# An antibody Fv against laminin gamma-1

The target is laminin subunit gamma-1 (lamc1) from Danio rerio.

Target sequence (residues cited without a prefix): RDDEGWKGKQRDDSSVPVQWSPSSGEISLISEDYFPIYFVAPDKFLHNQLLSYGQNLTLNFRIQRHDARLSAEDVVLEGSGLRVAVPLIAQGNSYPGEETQTFVFRLHDTTDYPWRPTIKHADFQKLLYNLTSIMIRGTYSAQSAGYLDNVSLVTARRGPGTPARWVEK

Starting Fv (heavy chain H: and light chain L:, each numbered sequentially): VH: QVQLQESGPGLVKPSETLSLTCTVSGFSLTDYYVHWIRQPPGKGLEWIGYIYYSGSTNYNPSLKSRVTISKDTSKNQVSLKLSSVTAADTAVYYCARLDFYWGYFDYWGQGTTVTVSS VL: DIVMTQSPDSLAVSLGERATINCKSSQSVSDEVAWYQQKPGQPPKLLINDASDRESGVPDRFSGSGYGTDFTLTISSLQAEDVAVYYCQQYYSTPLTFGQGTKLEIK

Predicted starting complex, target first:
Amino acid sequence: RDDEGWKGKQRDDSSVPVQWSPSSGEISLISEDYFPIYFVAPDKFLHNQLLSYGQNLTLNFRIQRHDARLSAEDVVLEGSGLRVAVPLIAQGNSYPGEETQTFVFRLHDTTDYPWRPTIKHADFQKLLYNLTSIMIRGTYSAQSAGYLDNVSLVTARRGPGTPARWVEK
Amino acid sequence: QVQLQESGPGLVKPSETLSLTCTVSGFSLTDYYVHWIRQPPGKGLEWIGYIYYSGSTNYNPSLKSRVTISKDTSKNQVSLKLSSVTAADTAVYYCARLDFYWGYFDYWGQGTTVTVSS
Amino acid sequence: DIVMTQSPDSLAVSLGERATINCKSSQSVSDEVAWYQQKPGQPPKLLINDASDRESGVPDRFSGSGYGTDFTLTISSLQAEDVAVYYCQQYYSTPLTFGQGTKLEIK
């Protein structure tokens, strides 16, 4: 199984199968209704990620249909009992479309398009110190699919962040 | 013009099955979901459930054991059956169109009153 | 189930005055709250979606606000035609749930 440990969940915590495409190396979620289904990151992106404070969470994403409706909670971080979220277009990202785009989210509590709710500098660091969940919304309309690739969590150290997806050989 | 209209018997005997039909026009059941919601006399609104495009269903857990929702896309109809009714099932029954993206209802039918009485 | 609790249960407001109706959810529902107006013998009518987005054709005197658990519907200058019962509804997760309603009357 080469979903790399990614899981699919609805907001009521019910599980939804994540699908994998060997030809494209993408994982996908398919929706029958309007309720968002989220890609849930595996353990390698979690726990102590404090070195990513002030750095980027990067992902490649596309949708099956260009008529998506975004929400306040398209990317969600949880840690140390704290929870913050942003819309997919936060921080200058373009509206998603049928062609793969790179989305970049700075893990910082600045005023430029802050994570919601607004939390203090120390609390954002506390969240990343014990990161328990990263959720990336995959579905944006009632009969659609979302495709995720190349999730990377950049660190302050020399060297790249960890990719979210494995290309199976 | 978007329109939804509920129909069915207004009186149902206890222990029997209540059966309603929602006929829609101005939109396609291949594009929008239609939900059932009910309102007992002088009380608030209770969501009943709906049927997915695939034919699977999502029902309020409080009613799940007694509810069957079905559709006939070629007739523009969504049907509700509620088995083993009691006086507590007396209500105005609405069908309502779900917004294309989210879980609120942009168009409602007029409602049909169902009374459960001996 | 997410419980939506409205306050007050009823409210009497003079014409032209501000009416405020509150809705509190038992857990965070983000901004995913809708408000409906229901007049006697009529189905509910959608007023507000996403906590603050007014539906087309809804007068400007209706406004909504809130995020998380605390939501407010405000009628800035009450008109006679605004006499109705008002319901909030969360659509964050199923089962979809409504508040118990707030009856608005002219004082």
């Amino acid at each position: 199984r080469d979903d790399e440990g990614w899981k699919g969940k609805q907001r009521d915590d019910s599980s939804v199968p994540v699908q994998w495409s060997p030809s494209s190396g993408e994982i996908s979620l398919i929706s029958e209704d309007y309720f968002p289904i989220y890609f849930v990151a595996p353990d390698k992106f979690l726990h102590n990620q404090l070195l990513s404070y002030g750095q980027n969470l990067t992902l490649n994403f596309r949708i099956q249909r260009h008529d998506a409706r975004l929400s306040a909670e398209d990317v969600v971080l949880e840690g140390s009992g704290l929870r913050v979220a942003v819309p997919l277009i936060a921080q200058g990202n373009s509206y998603p479309g049928e062609e793969t785009q790179t989305f970049v989210f700075r893990l910082h509590d600045t005023t430029d398009y802050p994570w919601r709710p607004t939390i203090k500098h120390a609390d954002f660091q506390k969240l990343l110190y014990n990161l328990t969940s990263i959720m990336i919304r995959g579905t944006y309309s009632a009969q659609s699919a979302g495709y995720l690739d190349n999730v990377s969590l950049v660190t302050a150290r020399r060297g790249p962040g960890t990719p979210a997806r494995w290309v199976e050989k | 013009q978007v329109q939804l209209q509920e129909s069915g018997p207004g009186l149902v005997k206890p222990s029997e099955t209540l059966s309603l039909t929602c006929t829609v026009s101005g939109f396609s059941l291949t594009d929008y979901y239609v939900h059932w919601i009910r309102q007992p006399p002088g009380k608030g609104l209770e969501w009943i459930g709906y049927i997915y495009y695939s034919g699977s269903t999502n029902y309020n857990p409080s009613l799940k054991s007694r509810v069957t929702i079905s559709k006939d896309t070629s007739k523009n109809q969504v049907s509700l059956k509620l088995s083993s009714v009691t006086a507590a099932d007396t209500a105005v029954y609405y069908c309502a169109r779900l917004d294309f993206y989210w879980g609120y209802f942009d168009y409602w039918g007029q409602g049909t009153t169902v009374t459960v009485s001996s | 189930d997410i419980v939506m609790t409205q306050s007050p249960d009823s409210l009497a407001v003079s014409l032209g005055e501000r009416a405020t109706i509150n809705c509190k959810s038992s857990q965070s529902v983000s901004d995913e709250v809708a408000w409906y107006q229901q007049k006697p013998g009529q189905p509910p009518k959608l007023l507000i979606n996403d906590a603050s987005d007014r539906e087309s054709g809804v007068p400007d005197r209706f406004s909504g606000s809130g995020y998380g658990t605390d939501f407010t519907l405000t009628i800035s200058s009450l008109q006679a035609e605004d006499v109705a019962v008002y319901y909030c509804q969360q659509y964050y997760s199923t089962p979809l749930t409504f508040g118990q309603g707030t009856k608005l009357e002219i004082k």

All structures and outcomes here are computed predictions, not laboratory measurements.

## CDR-L3 and the heavy-chain loops

Q: Is changing H:Phe100 to Arg and L:Tyr92 to Lys predicted to favour binding or disfavour it?

A: Neither, it seems. With or without these positive charges in CDR-H3 and CDR-L3, the Fv cannot be placed reliably on the target, so there are no contacts to interpret. The starting design stays.

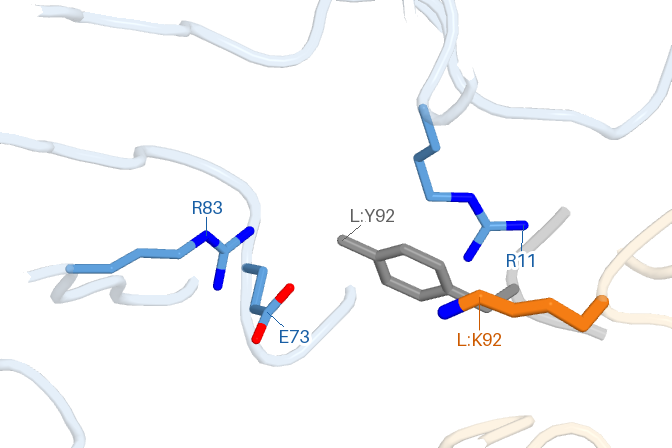
L:Tyr92 to Lys, old side chain gray and new orange, with target Arg11, Glu73 and Arg83 in blue. Throughout, dashed lines are the polar contacts of just the one model drawn; the description keeps to bonds found in a majority of the models.

Q: If the binder carried H:Ser56 to Lys and L:Thr94 to Arg, would its predicted binding get stronger?

A: Yes, far stronger, and both substitutions carry forward. A defined interface appears, where L:Arg94 in CDR-L3 forms a salt bridge with Asp33, hydrogen-bonds to Gln10 and rests against Phe35. Arginine offers reach and charge that threonine lacks. H:Lys56, in CDR-H2, finds no consistent partner.

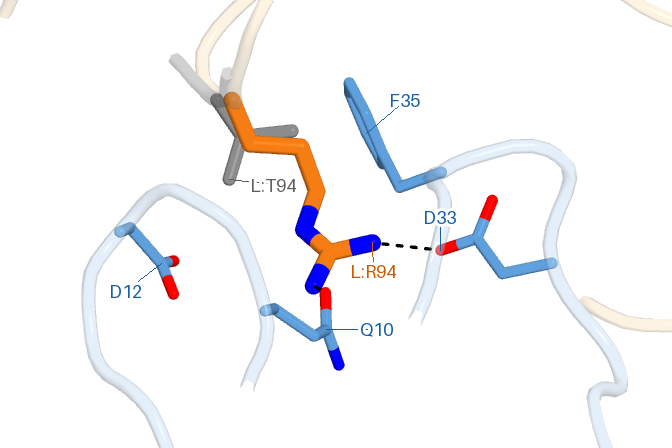
L:Thr94 to Arg, with target Gln10, Asp12, Asp33 and Phe35.

Q: Is reverting L:Arg94 to Thr predicted to improve on the best design so far?

A: No, it is a large step backward. The placement becomes uncertain again although H:Lys56 remains, which singles out the arginine as essential to the previous gain. It stays.

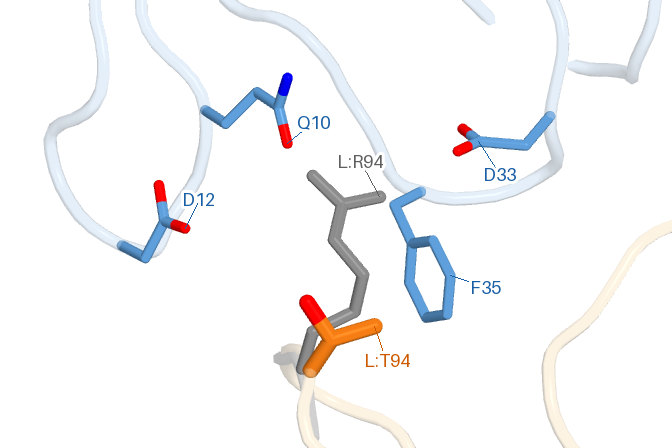
L:Arg94 to Thr, with target Gln10, Asp12, Asp33 and Phe35.

## Around target Tyr34, Arg69 and Gln143

Q: Is the variant with H:Asp99 to Tyr and L:Ser52 to Asp a predicted improvement?

A: No, it is on par and is set aside. Either residue at H:99 in CDR-H3 only grazes Arg69, and L:52 in CDR-L2 has no stable contact either way. Nearby, H:Tyr101 trades Asp67 and Arg69 for Arg65 and Ala142.

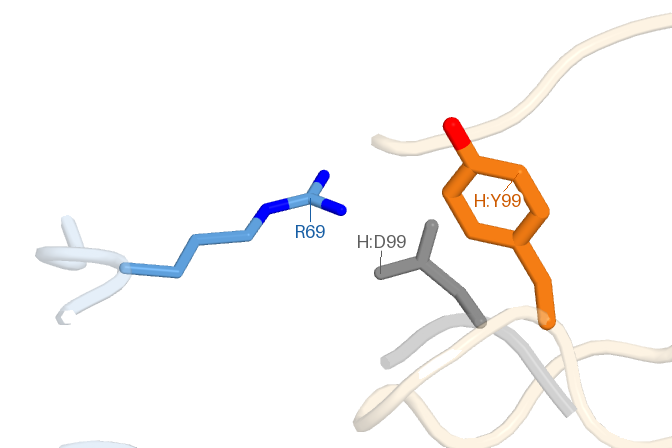
H:Asp99 to Tyr, with target Arg69.

Q: Taken together, are H:Tyr33 to Trp, H:Phe100 to Tyr and L:Ser93 to Lys predicted to be affinity-enhancing, affinity-reducing or neutral?

A: Slightly enhancing, and all are kept. H:Tyr100, with its added hydroxyl, hydrogen-bonds to Arg65 where phenylalanine only packed. L:Lys93 lies against Arg11, whereas serine brushed Phe35. In CDR-H1, H:Trp33 meets Ala142 but gives up a hydrogen bond to the Glu32 backbone. No single substitution can take the credit.

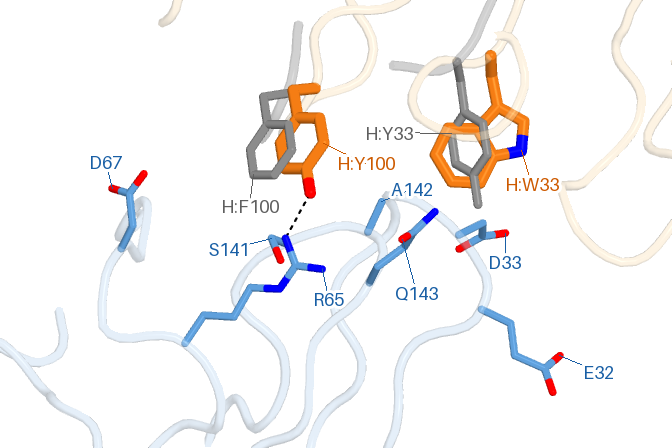
H:Tyr33 to Trp and H:Phe100 to Tyr, with target Glu32, Arg65 and Ala142.

Q: Does changing H:Trp33 to Leu and H:Tyr50 to Leu favour modelled binding or disfavour it?

A: It disfavours it, so both rings stay. H:Leu33 loses the packing against Ala142, and H:Leu50 in CDR-H2 neither hydrogen-bonds to Asp33 nor touches Tyr34. Leucine is probably too short and nonpolar to replace these aromatics.

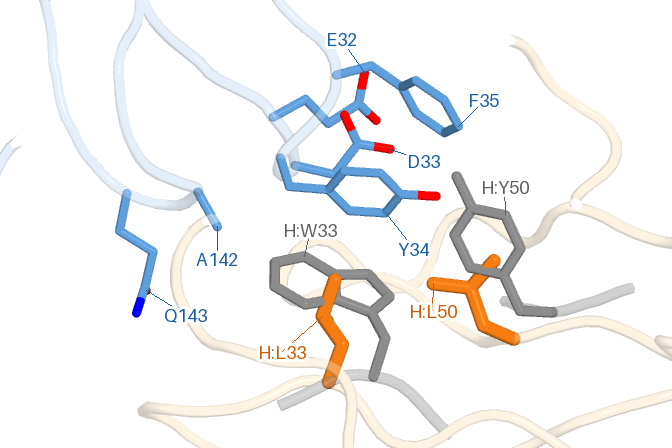
H:Trp33 to Leu and H:Tyr50 to Leu, with target Asp33, Tyr34 and Ala142.

Q: If the binder carried H:Asp31 to Glu, H:Tyr53 to His, H:Lys56 to Ser and L:Leu96 to His, would predicted binding strengthen?

A: Yes, and this becomes the best design so far. L:His96 keeps leucine's contact with Phe35 while adding packing and a hydrogen bond to Tyr34. H:His53 hydrogen-bonds to Gln143, which tyrosine only skimmed, as both acids at H:31 do. These gains may outweigh losing the salt bridge from H:Lys56 to Glu32.

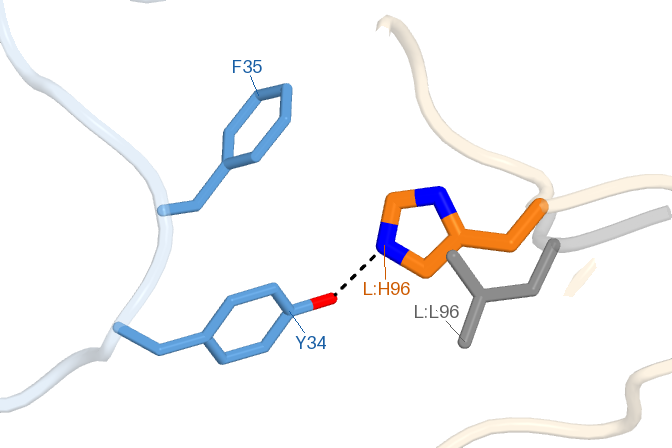
L:Leu96 to His, with target Tyr34 and Phe35.

## CDR-H3 and its neighbours

Q: Is H:Tyr100 to Pro predicted to be an improvement?

A: No, it is a step backward and is dropped. Proline cannot reproduce tyrosine's hydrogen bonds to Arg65 and Asp67. Bonds from H:Thr30 and H:His53 to Gln143 also vanish, suggesting that its constrained backbone shifts the wider fit.

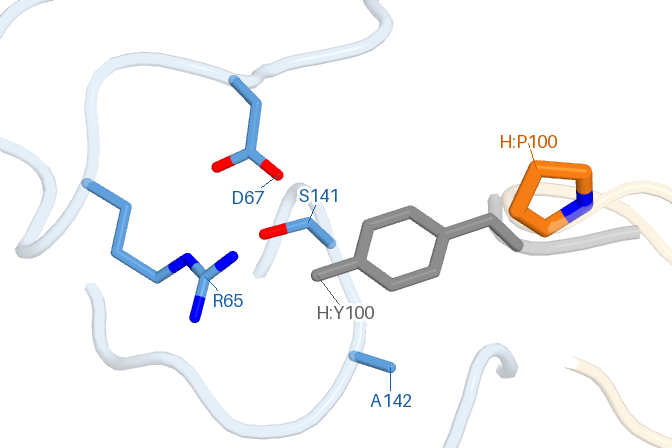
H:Tyr100 to Pro, with target Arg65 and Asp67.

Q: Does combining H:Trp33 to Tyr, H:Asp99 to Tyr and H:Tyr100 to Glu improve computed binding?

A: No, it is on par, and nothing carries forward. H:Glu100 has no lasting partner, and H:Tyr99 forfeits the salt bridge that aspartate makes with Arg69 in the best design so far. H:Tyr33 settles against Tyr34 and H:Tyr52 gains a hydrogen bond to Asp33, perhaps compensating.

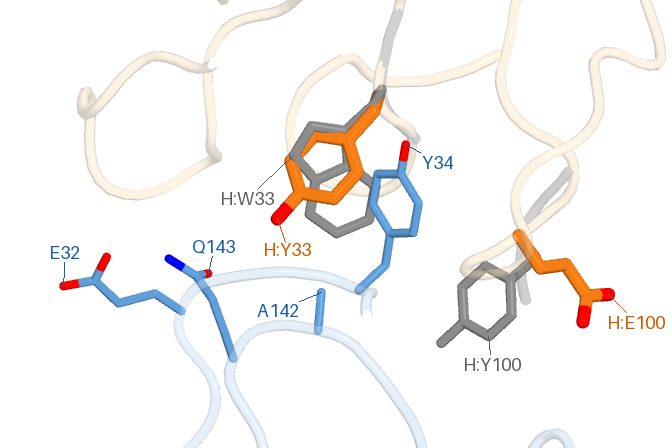
H:Trp33 to Tyr and H:Tyr100 to Glu, the old binder overlaid on the new pose, with target Glu32, Tyr34 and Ala142.

Q: Is the variant with H:Trp33 to Tyr, H:Asp99 to Tyr and H:Tyr100 to Pro expected to be affinity-enhancing, affinity-reducing or neutral?

A: Neutral, and it is not kept. Proline again loses the bonds to Arg65 and Asp67, but H:Tyr33 hydrogen-bonds to the Glu32 backbone and H:Tyr99 leans on Arg69. Since proline alone does harm, the tyrosines seem to offset it.

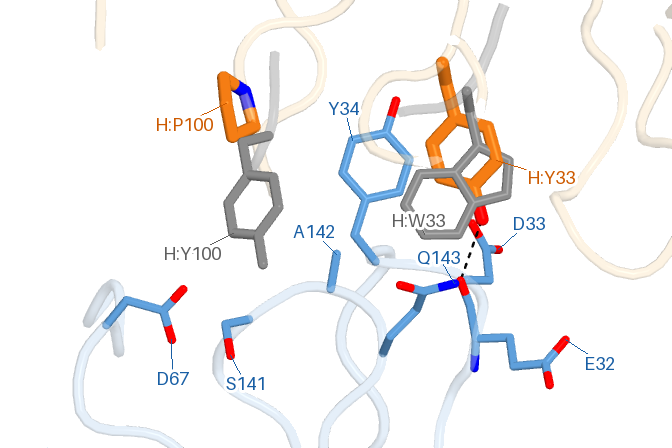
H:Trp33 to Tyr and H:Tyr100 to Pro, with target Glu32, Tyr34 and Asp67.

Q: Do H:Asp99 to Tyr, H:Tyr100 to Glu and L:Asp53 to Thr together favour predicted binding or disfavour it?

A: Neither, apparently, so the design is unchanged. The salt bridge to Arg69 passes from H:99 to H:Glu100, and H:Tyr101 takes over hydrogen bonding to Asp67, plausibly an even exchange. L:Thr53 in CDR-L2 loses only a faint contact with Arg69.

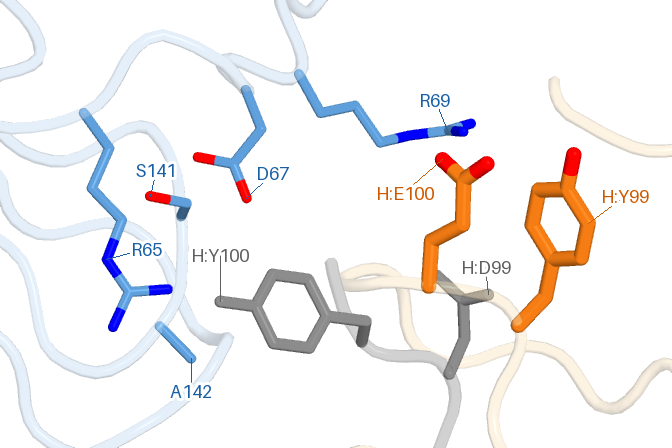
H:Asp99 to Tyr and H:Tyr100 to Glu, with target Arg65, Asp67 and Arg69.

Q: With H:Trp33 to Tyr and H:Asp99 to Tyr, would modelled binding get stronger?

A: Yes, and both are adopted. H:Tyr33 makes the Glu32 backbone bond that tryptophan lacks and nestles against Asp33 and Tyr34. H:Tyr99 hardly reaches Arg69, so that salt bridge appears dispensable. The same pair only breaks even alongside glutamate or proline at H:100, implying that those residues carry a cost.

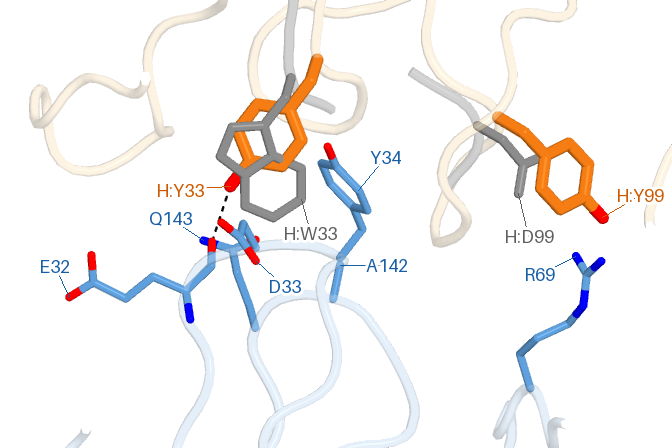
H:Trp33 to Tyr and H:Asp99 to Tyr, with target Glu32, Asp33, Tyr34 and Arg69.

Q: Are H:Tyr100 to Lys and L:Arg94 to Ile predicted to improve on the best design so far?

A: No, they set it back and are discarded. L:Ile94 still covers Phe35 but cannot bond to Gln10 or Asp33, and H:Lys100 loses Arg65 and Ala142. The earlier reversion points to the missing arginine, though lysine may contribute.

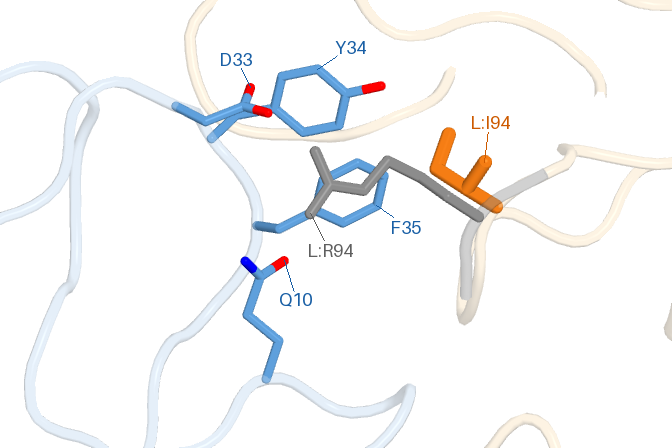
L:Arg94 to Ile, with target Gln10, Asp33 and Phe35.

Q: Is H:Tyr100 to His an improvement in predicted binding?

A: Yes, a slight one, and it is kept. Histidine merely brushes Asp67, giving up the Arg65 hydrogen bond and Ala142 packing, while H:Tyr52 gains contact with Glu32. These contacts do not explain the gain.

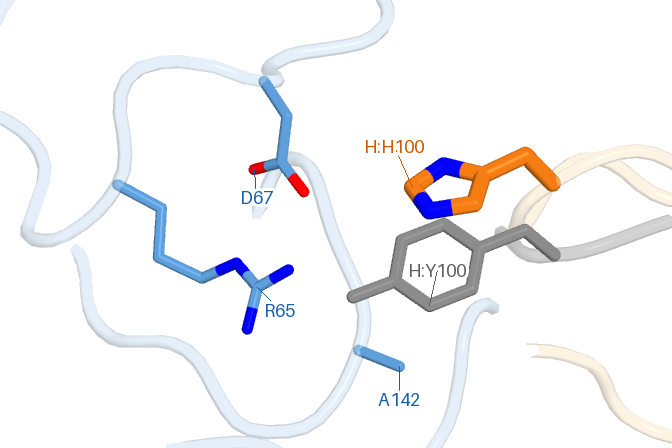
H:Tyr100 to His, with target Arg65, Asp67 and Ala142.

Q: Are H:His100 to Pro, L:Ser52 to Asp and L:Asp53 to Thr jointly predicted to enhance affinity, reduce it or leave it alone?

A: To reduce it, so none is kept. Proline only grazes Arg69, and neither CDR-L2 position engages the target before or after. Elsewhere, H:Tyr52 loses its hydrogen bond to Asp33, and L:Tyr92 its backbone bond to Arg11. Proline is the likeliest cause, given its earlier cost.

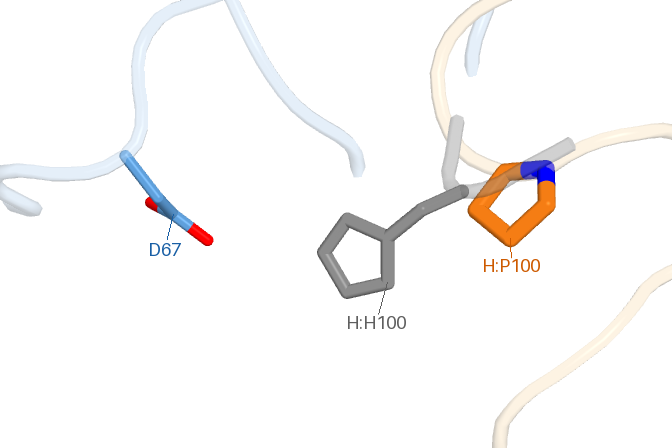
H:His100 to Pro, with target Asp67.

## The whole interface

The best design overall is the H:Tyr100 to His variant, predicted to bind far better than the start, with a confidently modelled interface. Its retained substitutions are H:Glu31, H:His53, H:Tyr99, H:His100, L:Lys93, L:Arg94 and L:His96.

Final sequence: VH: QVQLQESGPGLVKPSETLSLTCTVSGFSLTEYYVHWIRQPPGKGLEWIGYIYHSGSTNYNPSLKSRVTISKDTSKNQVSLKLSSVTAADTAVYYCARLYHYWGYFDYWGQGTTVTVSS VL: DIVMTQSPDSLAVSLGERATINCKSSQSVSDEVAWYQQKPGQPPKLLINDASDRESGVPDRFSGSGYGTDFTLTISSLQAEDVAVYYCQQYYKRPHTFGQGTKLEIK

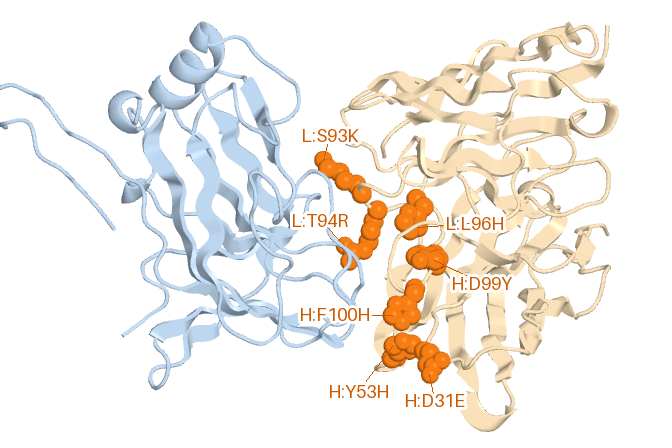
The final complex, target pale blue and binder pale orange, with side chains that differ from the start as orange spheres.

Above all, the predictions favour arginine at L:94, meeting Gln10, Asp12, Asp33 and Phe35. Along the target's loop from Glu32 to Phe35, they favour rings that both pack and hydrogen-bond: H:Tyr33, H:Tyr50, H:Tyr52 and L:His96, though none is tested alone. The unchanged acids L:Glu32 and L:Asp50 pair with Arg11 and Arg69, while L:Tyr92 bonds to Glu73 and Arg83, and H:Trp102 lies against Arg69 and Ser71.

At H:100 they prefer a polar ring, histidine narrowly over tyrosine. They argue against proline or glutamate there, against leucines at H:33 and H:50 together, and against trading L:Arg94 for a shorter, uncharged side chain.